# Side-chain replacements in a minibinder against a Rhizobium glycoside hydrolase

A tryptophan on a target loop offered its broad aromatic ring to the tail of a 69-residue minibinder. The target was a glycoside hydrolase family 16 protein from Rhizobium. All structures and outcomes here are a model's predictions, plausible but untested by experiment.

Target sequence: MSHSPLKAFATGLLFVSFGAQAWAAEETVTLPVSSKPATATCQPATATGDVPDVHLTRTFFDNFDKLDLSDKKWTPHYDGDYSWMTKRTLQGNKEQEIYVDPGYKGQGQTPVGINPFKIKDGVLSIIGERTPDQFKQALYNYQFTSGVLTTRQSFSQTYGYFEMRAKIPAGKGLWPAFWLLPTDKNKWPPELDILEVVGQQSDKMVMTAHWKAGGTGAYQHSGCRVPFAQATTGFHTFGVLWQPDRLTWYIDRKPVQVLTTPPGYDIPMYMIVNLAIGGKMVGVADAETPLPAAFQIDKIAAYQIDGLPHPGANK

Starting binder: MKIKSVEDISQEEFFKVLDKFHKVYDDVEFDDLGFPKLADGLYMSDDGIDFEDPDTGITYVFPFSMFRF

A model of the two together, with the target as the first chain:
Amino acid sequence: MSHSPLKAFATGLLFVSFGAQAWAAEETVTLPVSSKPATATCQPATATGDVPDVHLTRTFFDNFDKLDLSDKKWTPHYDGDYSWMTKRTLQGNKEQEIYVDPGYKGQGQTPVGINPFKIKDGVLSIIGERTPDQFKQALYNYQFTSGVLTTRQSFSQTYGYFEMRAKIPAGKGLWPAFWLLPTDKNKWPPELDILEVVGQQSDKMVMTAHWKAGGTGAYQHSGCRVPFAQATTGFHTFGVLWQPDRLTWYIDRKPVQVLTTPPGYDIPMYMIVNLAIGGKMVGVADAETPLPAAFQIDKIAAYQIDGLPHPGANK
Amino acid sequence: MKIKSVEDISQEEFFKVLDKFHKVYDDVEFDDLGFPKLADGLYMSDDGIDFEDPDTGITYVFPFSMFRF
């Protein structure tokens, strides 16, 4: 006979009494692990064998009941010490969007007032759209506006399980992504891409790790294109379990891909979610690109691995 | 030999160099994941992707923050 307060969650007055604590306690998770041996090249993964599950405790959570950029939980631009451009687009990728927020002025003196972030019924929409003509000069003549959100100022973690529940936009030139970068702004790689999608190939989930050989040598990467046609028609969970010795990617908390954890994957990383428009991976966005487009997200969470010591584990 | 980070140059010089970089980059082959196979005046260094401008002999460093960050 079970007597766990979490089993009585839906109706228990005890959860009302401990709202914030019940919210945190609800967030222990058991995750299946693939028995597939990891290698330096991505390997498709499927159901677990006799390998014990991993136990997880939540360290970050957002269900998007609201979005208040002033609290710096989410930062609406990339990190950088450099000019306006490195914070607001990735020109090395030939991306065609400029990332905005309501206070962004571009090269003008007043905010353009474009908000790419909409909250409705616990769903964040990151909205890509064509730049209105009256704002093109202020926005460096970029043809598209979109959004990016990072936890750079609020949350980073070494190892753990990182997940997003989302419905993926489809269409030529759309490039939705959920990914991790080091908090040390002078280090790249590592980079851990939990999900990237080529909008015109939206039945494939791109899941990639980037590293330097031996930690300091030549650039390397490995990843697979994981088939999943349902990504654009409903909400699904996309995640990565980052252990010291293996990376496991998940769709709907089922393993889909494994890789040996690359060298250099032992430093804190922060989360990024964005909708890029155009670039080297997805090609040119144009008149056929279906805009406005929405990258819809109703949850982002991170978890520490129970029983795994790491920098900051004794908080 | 001159090496400049694109972070330290004027906006006018940056857009001129960026245009040259993109023309070279358009000819770069990509692998099955969409990542470039760098060659011919483009190479990866510890600080970023280095572009040798054939017209000036200046090497421009495009920091990694402009690509995958």
């Amino acid at each position: 006979m079970s007597h766990s307060p979490l089993k009585a969650f839906a109706t228990g007055l005890l959860f009302v009494s401990f709202g914030a604590q019940a919210w945190a306690a609800e967030e222990t998770v058991t995750l299946p692990v693939s028995s597939k041996p990891a290698t330096a090249t991505c390997q498709p993964a499927t159901a677990t064998g006799d390998v014990p599950d991993v136990h997880l405790t939540r360290t970050f959570f957002d269900n998007f009941d609201k979005l208040d950029l002033s609290d710096k939980k989410w930062t609406p631009h990339y990190d950088g010490d450099y000019s306006w451009m490195t914070k607001r687009t990735l020109q090395g990728n030939k991306e065609q969007e400029i990332y905005v927020d309501p206070g962004y002025k571009g090269q003008g003196q007043t905010p353009v007032g474009i908000n790419p972030f909409k909250i409705k019924d616990g769903v964040l929409s990151i909205i890509g759209e064509r730049t209105p003509d009256q704002f093109k000069q202020a926005l460096y003549n970029y043809q598209f506006t979109s959004g990016v959100l990072t936890t750079r100022q609020s949350f980073s973690q070494t190892y753990g399980y990182f997940e997003m529940r989302a419905k993926i936009p489809a269409g030529k030139g759309l490039w939705p992504a959920f990914w991790l970068l080091p908090t040390d702004k002078n280090k790249w790689p590592p980079e851990l891409d939990i999900l990237e999608v080529v909008g015109q190939q939206s039945d494939k989930m791109v899941m990639t790790a980037h590293w330097k050989a031996g930690g300091t040598g030549a650039y390397q990467h490995s990843g697979c294109r994981v088939p999943f046609a349902q990504a654009t028609t409903g909400f699904h969970t996309f995640g990565v379990l980052w252990q010291p010795d293996r990376l496991t990617w998940y769709i709907d908390r089922k393993p889909v891909q494994v890789l040996t954890t690359p060298p250099g994957y032992d430093i804190p990383m922060y989360m990024i979610v964005n909708l890029a428009i155009g670039g080297k991976m997805v090609g040119v966005a144009d008149a056929e690109t279906p805009l406005p487009a929405a990258f819809q997200i109703d949850k982002i969470a991170a978890y520490q691995i129970d029983g795994l010591p790491h920098p900051g584990a004794n908080k | 030999m001159k090496i400049k980070s694109v972070e330290d140059i004027s906006q006018e010089e940056f857009f001129k160099v960026l245009d040259k970089f993109h023309k070279v980059y358009d000819d770069v082959e990509f692998d099955d994941l969409g990542f470039p196979k760098l060659a011919d005046g483009l190479y990866m260094s510890d600080d970023g992707i280095d572009f040798e401008d054939p017209d000036t002999g200046i090497t421009y460093v495009f920091p990694f923050s402009m690509f995958r960050f």

That tryptophan, Trp188, initially met binder Phe64 and Phe69. The binder's first helix lay along target Trp84, Gln91 and Lys94, while a binder loop reached the target strand carrying His221.

## Glutamate 7 to phenylalanine

Predicted binding was essentially unchanged. In a binder loop, Glu7 had rested against target Tyr82. Phenylalanine kept that contact and added Thr86, but binder Asp32 lost its backbone hydrogen bond to target Arg225, perhaps offsetting the gain. The starting sequence remained the working design.

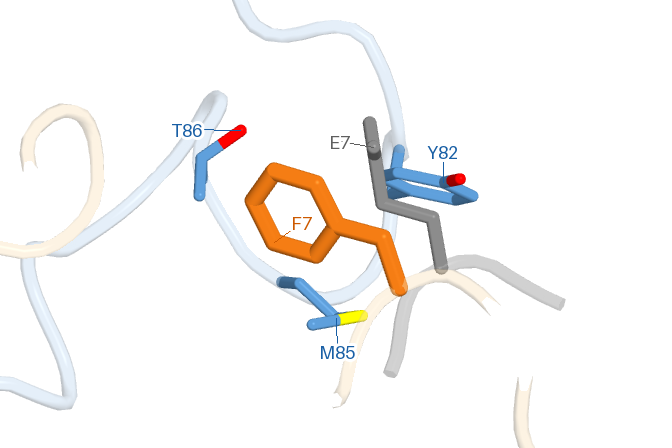
Glutamate 7 (gray) to phenylalanine (orange), with target Tyr82, Met85 and Thr86 in blue. These views use one predicted model apiece and draw its polar contacts as dashes; the description keeps to bonds found in a majority of the models.

## Tyrosine 25 to tryptophan

This variant was expected to be a much stronger binder and became the working design. On the first helix, Tyr25 had touched target Lys94 and Lys280, whereas tryptophan lay against Asn93. Binder Gly34 and Arg68 gained backbone hydrogen bonds to Lys280, suggesting that the larger ring helped the binder's loops settle against the target.

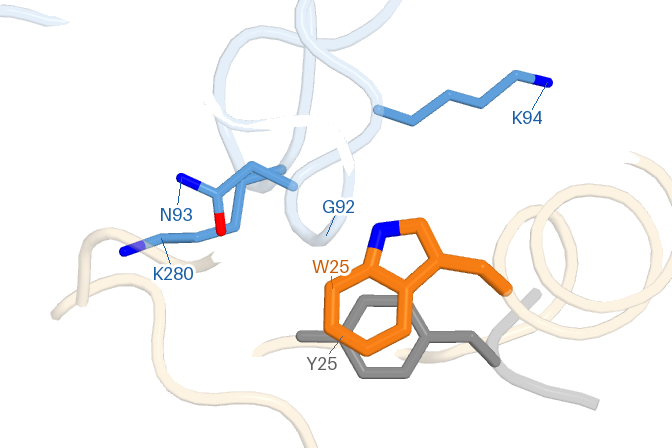
Tyrosine 25 to tryptophan, beside target Gly92, Asn93, Lys94 and Lys280.

## Histidine 22 to glutamate

The replacement was predicted to diminish binding greatly. From the first helix, His22 had hydrogen-bonded to the backbone of target Gln91 and leaned against Lys94. With glutamate, the binder could not be placed reliably. A carboxylate might seem suited to a nearby lysine, but it cannot donate a hydrogen bond as histidine can.

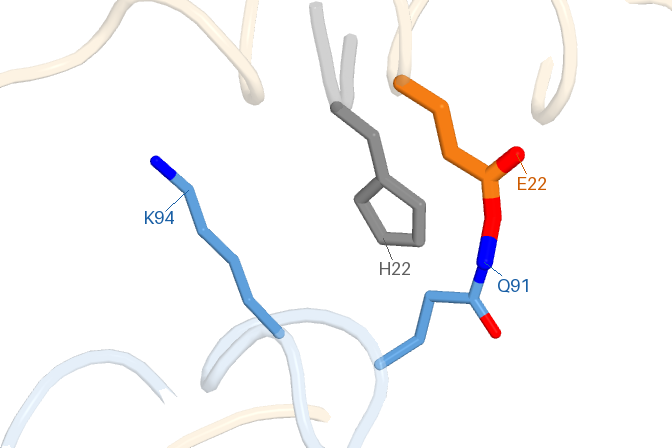
Histidine 22 to glutamate, near target Gln91 and Lys94.

## Leucine 33 to asparagine

The modelled interface deteriorated sharply. Binder Leu33, in a loop, had covered the target strand from His221 to Cys224, and the variant found no dependable binding position. Asparagine is similar in size but polar, so this patch probably favored a nonpolar partner.

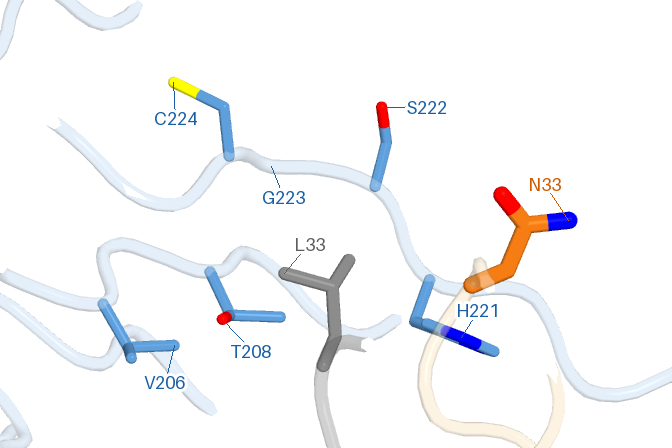
Leucine 33 to asparagine, overlaid on the earlier design's pose, with target Val206, Thr208 and His221 through Cys224.

## Tryptophan 25 to phenylalanine and serine 65 to aspartate

This variant was predicted to bind far worse. Binder Trp25 had contacted target Asn93, while Ser65 in the tail only grazed target Thr86 and Leu90. No convincing arrangement emerged afterward, and the smaller ring, the new charge or both could have been responsible.

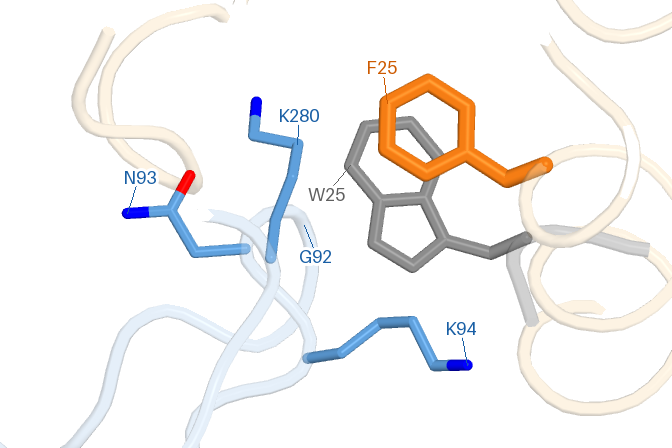
Tryptophan 25 to phenylalanine, among target Gly92, Asn93, Lys94 and Lys280.

## Phenylalanine 67 to tyrosine

A much weaker binder was expected. Both rings sat against target Gly92 from the binder's tail. Backbone hydrogen bonds to target Lys280 shifted from binder Gly34 and Arg68 to Trp25 and Asp26. The added hydroxyl may have disturbed the fit, but these contacts did not explain so large a loss.

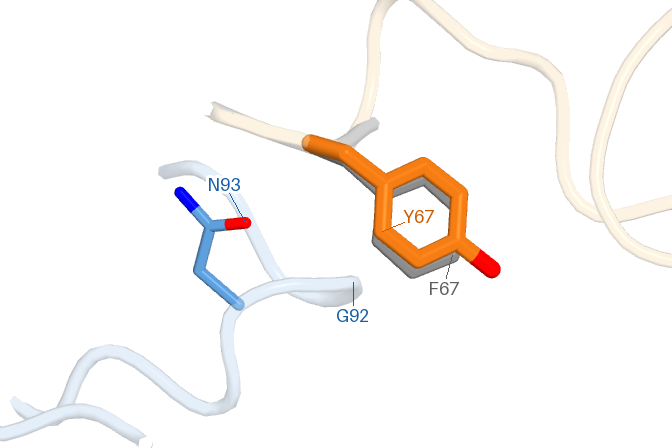
Phenylalanine 67 to tyrosine, next to target Gly92 and Asn93.

## Glutamate 7 to valine and phenylalanine 69 to asparagine

Together these were predicted to diminish binding severely. Binder Glu7 had only brushed target Trp84, and valine met Tyr82. At the binder's terminus, Phe69 had lain against target Trp188 with a backbone hydrogen bond to His210; asparagine instead contacted Trp175 and Trp179, with a backbone bond to Glu191. Losing the aromatic pairing was a plausible cost, though neither replacement was tested alone.

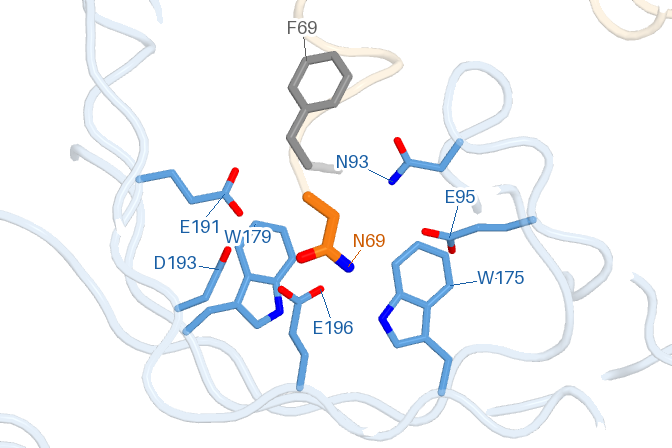
Phenylalanine 69 to asparagine, with target residues including Trp175, Trp179 and Glu191.

## Histidine 22 to phenylalanine

The variant was predicted to bind much worse and had no well-defined placement. Phenylalanine preserved a flat ring but lacked the nitrogens that could link binder His22 to the backbone of target Gln91. Alongside the glutamate result, this suggested a need for a hydrogen-bond donor.

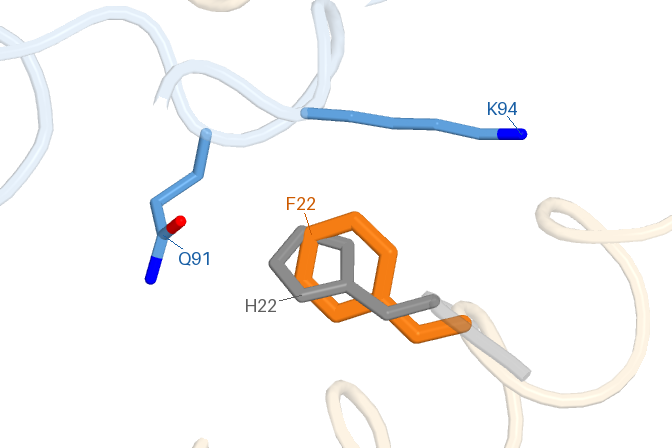
Histidine 22 to phenylalanine, beside target Gln91 and Lys94.

## Arginine 68 to tyrosine

The modelled interface improved, and this variant became the working design. In the binder's tail, Arg68 had formed a salt bridge with target Glu196 and touched Trp175, Ala177 and Trp179. Tyrosine nestled among Leu90, Trp179, Leu181 and Trp188, while binder Phe67 gained a backbone hydrogen bond to target Asn93. Fitting a ring among these hydrophobic side chains apparently outweighed the lost charge pair.

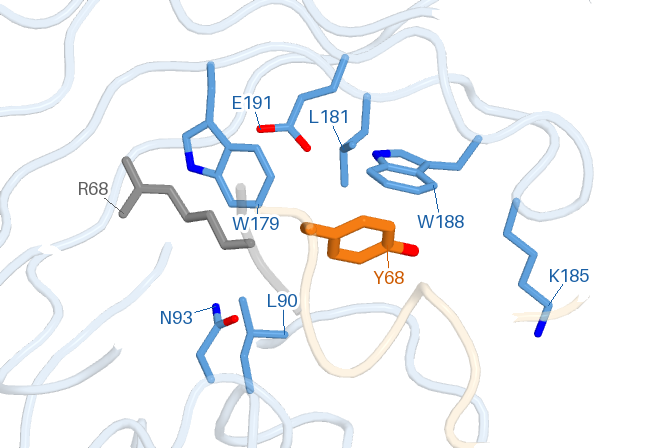
Arginine 68 to tyrosine, amid target Leu90, Trp179, Leu181 and Trp188.

## Phenylalanine 21 to valine

This variant was expected to be a far weaker binder. Phe21 had reached from the first helix to target Gly92, but valine made no lasting target contact. Glycine leaves its backbone accessible to a flat ring, and valine was probably too short to reach it. Binder Leu33 also lost touch with target His221 and Ser222.

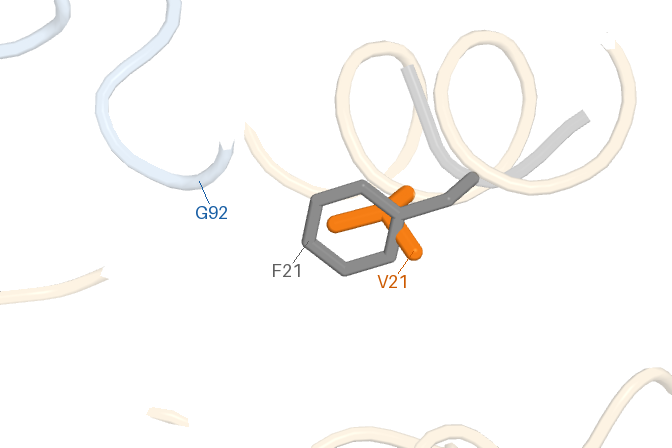
Phenylalanine 21 to valine, with target Gly92.

## Phenylalanine 21 to tryptophan and phenylalanine 69 to aspartate

The modelled interface deteriorated greatly. Binder Trp21 preserved the contact with target Gly92, while Asp69 gave up target Trp188 and formed a salt bridge with Lys280. That charge pair may have been a poor exchange for aromatic packing, although extra bulk at position 21 could also have contributed.

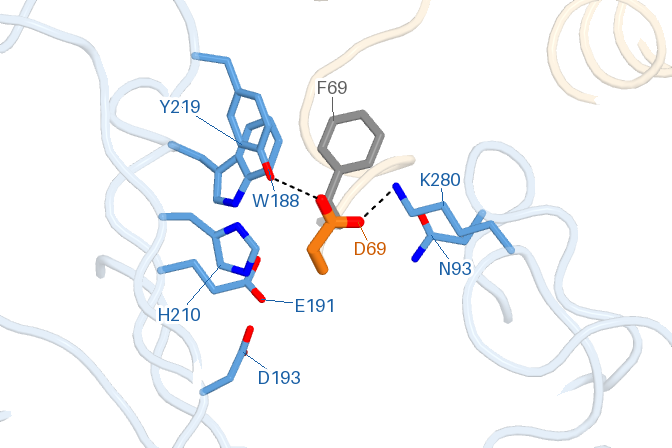
Phenylalanine 69 to aspartate, near target Trp188, Glu191 and Lys280.

## Glutamate 7 to serine and leucine 33 to phenylalanine

Much worse binding was predicted. Serine removed a negative charge near target Asp81 but retained little of binder Glu7's contact with Tyr82. Binder Phe33 reached target Val206 and lost Ser222, and Phe69 lost its backbone bond to target Lys280. Any relief of repulsion seemed insufficient to cover the costs.

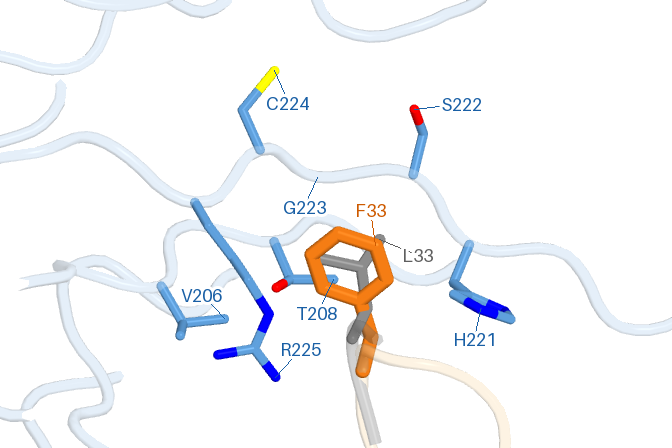
Leucine 33 to phenylalanine, with target Val206, Thr208 and His221 through Arg225.

## Leucine 18 to isoleucine and phenylalanine 69 to isoleucine

The pair was predicted to diminish binding sharply. On the first helix, Leu18 had pressed against target Gln91, which isoleucine merely skimmed. Binder Ile69 lost target Trp188 and scarcely reached Asn93, Glu191 and His210. Both positions stayed hydrophobic, so shape probably mattered at one or both.

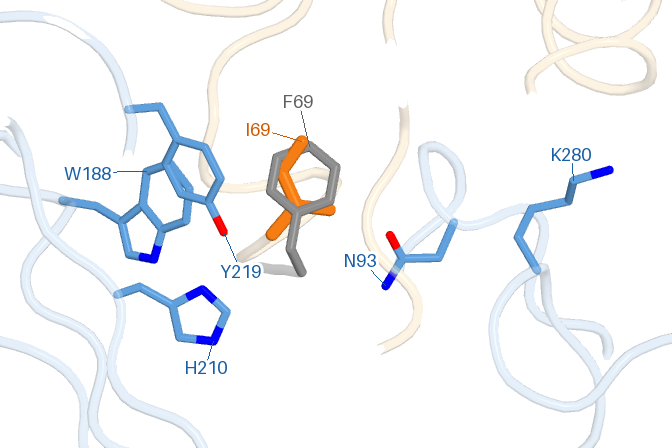
Phenylalanine 69 to isoleucine, with target Asn93, Trp188 and His210.

## Phenylalanine 21 to asparagine and aspartate 32 to methionine

A far weaker binder was expected. Binder Asn21 lost the contact with target Gly92, as valine had. In the binder loop, Asp32 had rested against target Arg225, and methionine made a backbone hydrogen bond to it. The missing ring was a likely cause, but methionine's effect could not be separated.

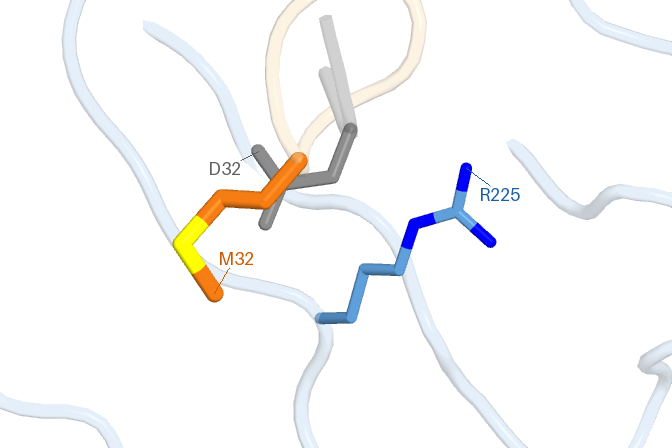
Aspartate 32 to methionine, beside target Arg225.

## Leucine 33 to phenylalanine

This variant was predicted to bind far worse. The binder's new ring kept target His221, Gly223 and Cys224 and again exchanged Ser222 for Val206. The replacement thus sufficed for a large loss without serine at position 7. The similar contacts offered little explanation, though a rigid ring may have fitted the strand poorly.

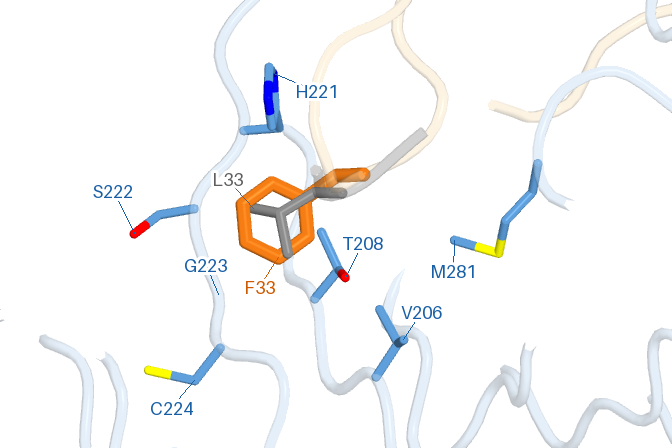
Leucine 33 to phenylalanine, near target Val206, His221 through Cys224 and Met281.

## Phenylalanine 30 to leucine and methionine 66 to leucine

These replacements were predicted to boost binding, and both entered the working design. Binder Leu30 maintained its loop's contact with target Lys280. In the tail, Leu66 kept methionine's contact with target Gln91 and its backbone-to-backbone hydrogen bond with Gly92, adding a similar bond with Asn93 and contact with Tyr82. Binder Trp25 also gained hydrogen bonds to Gly92 and Lys280. The compact leucines may have allowed closer seating, but neither could be credited alone.

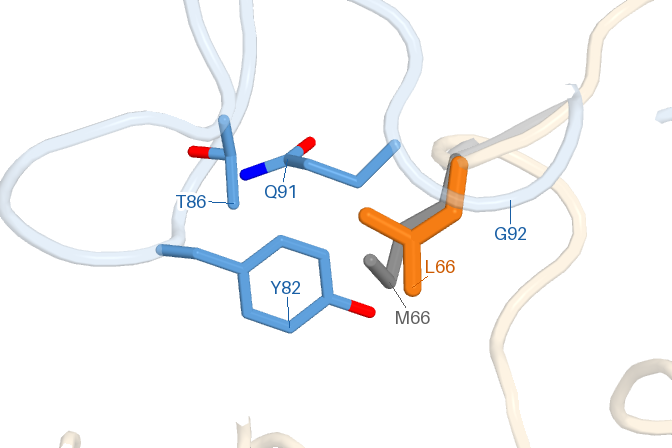
Methionine 66 to leucine, among target Tyr82, Thr86, Gln91 and Gly92.

## The resulting design and the target's preferences

The best design carried tyrosine 25 to tryptophan, arginine 68 to tyrosine, phenylalanine 30 to leucine and methionine 66 to leucine. It was predicted to bind far better than the start, with a confidently modelled interface.

Final binder: MKIKSVEDISQEEFFKVLDKFHKVWDDVELDDLGFPKLADGLYMSDDGIDFEDPDTGITYVFPFSLFYF

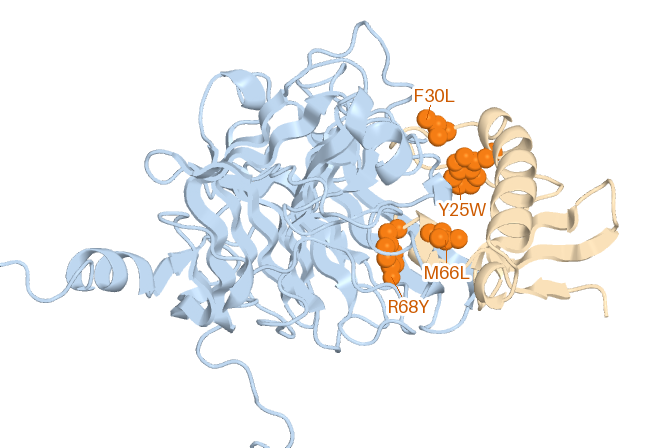
The final complex, with the target pale blue, the binder pale orange and the replaced side chains as orange spheres.

The predictions favored a binder that enclosed target Gln91 through Lys94 with rings and hydrogen bonds. On the binder, that meant phenylalanine at 21 and 67, a hydrogen-bonding histidine at 22 and tryptophan at 25, with leucines at 30 and 66 supported as a pair. Around target Trp188, they favored aromatic binder residues: tyrosine at 68 and probably phenylalanine at 69, which was only ever replaced alongside another residue. Against target Ser222 through Cys224, they preferred a medium-sized aliphatic side chain, leucine, at binder position 33.

The predictions argued against shrinking binder position 21, removing the donor at 22, making 33 polar or aromatic, and adding a hydroxyl at 67. A new contact or salt bridge did not guarantee better predicted binding, and close matching of shape appeared to matter more.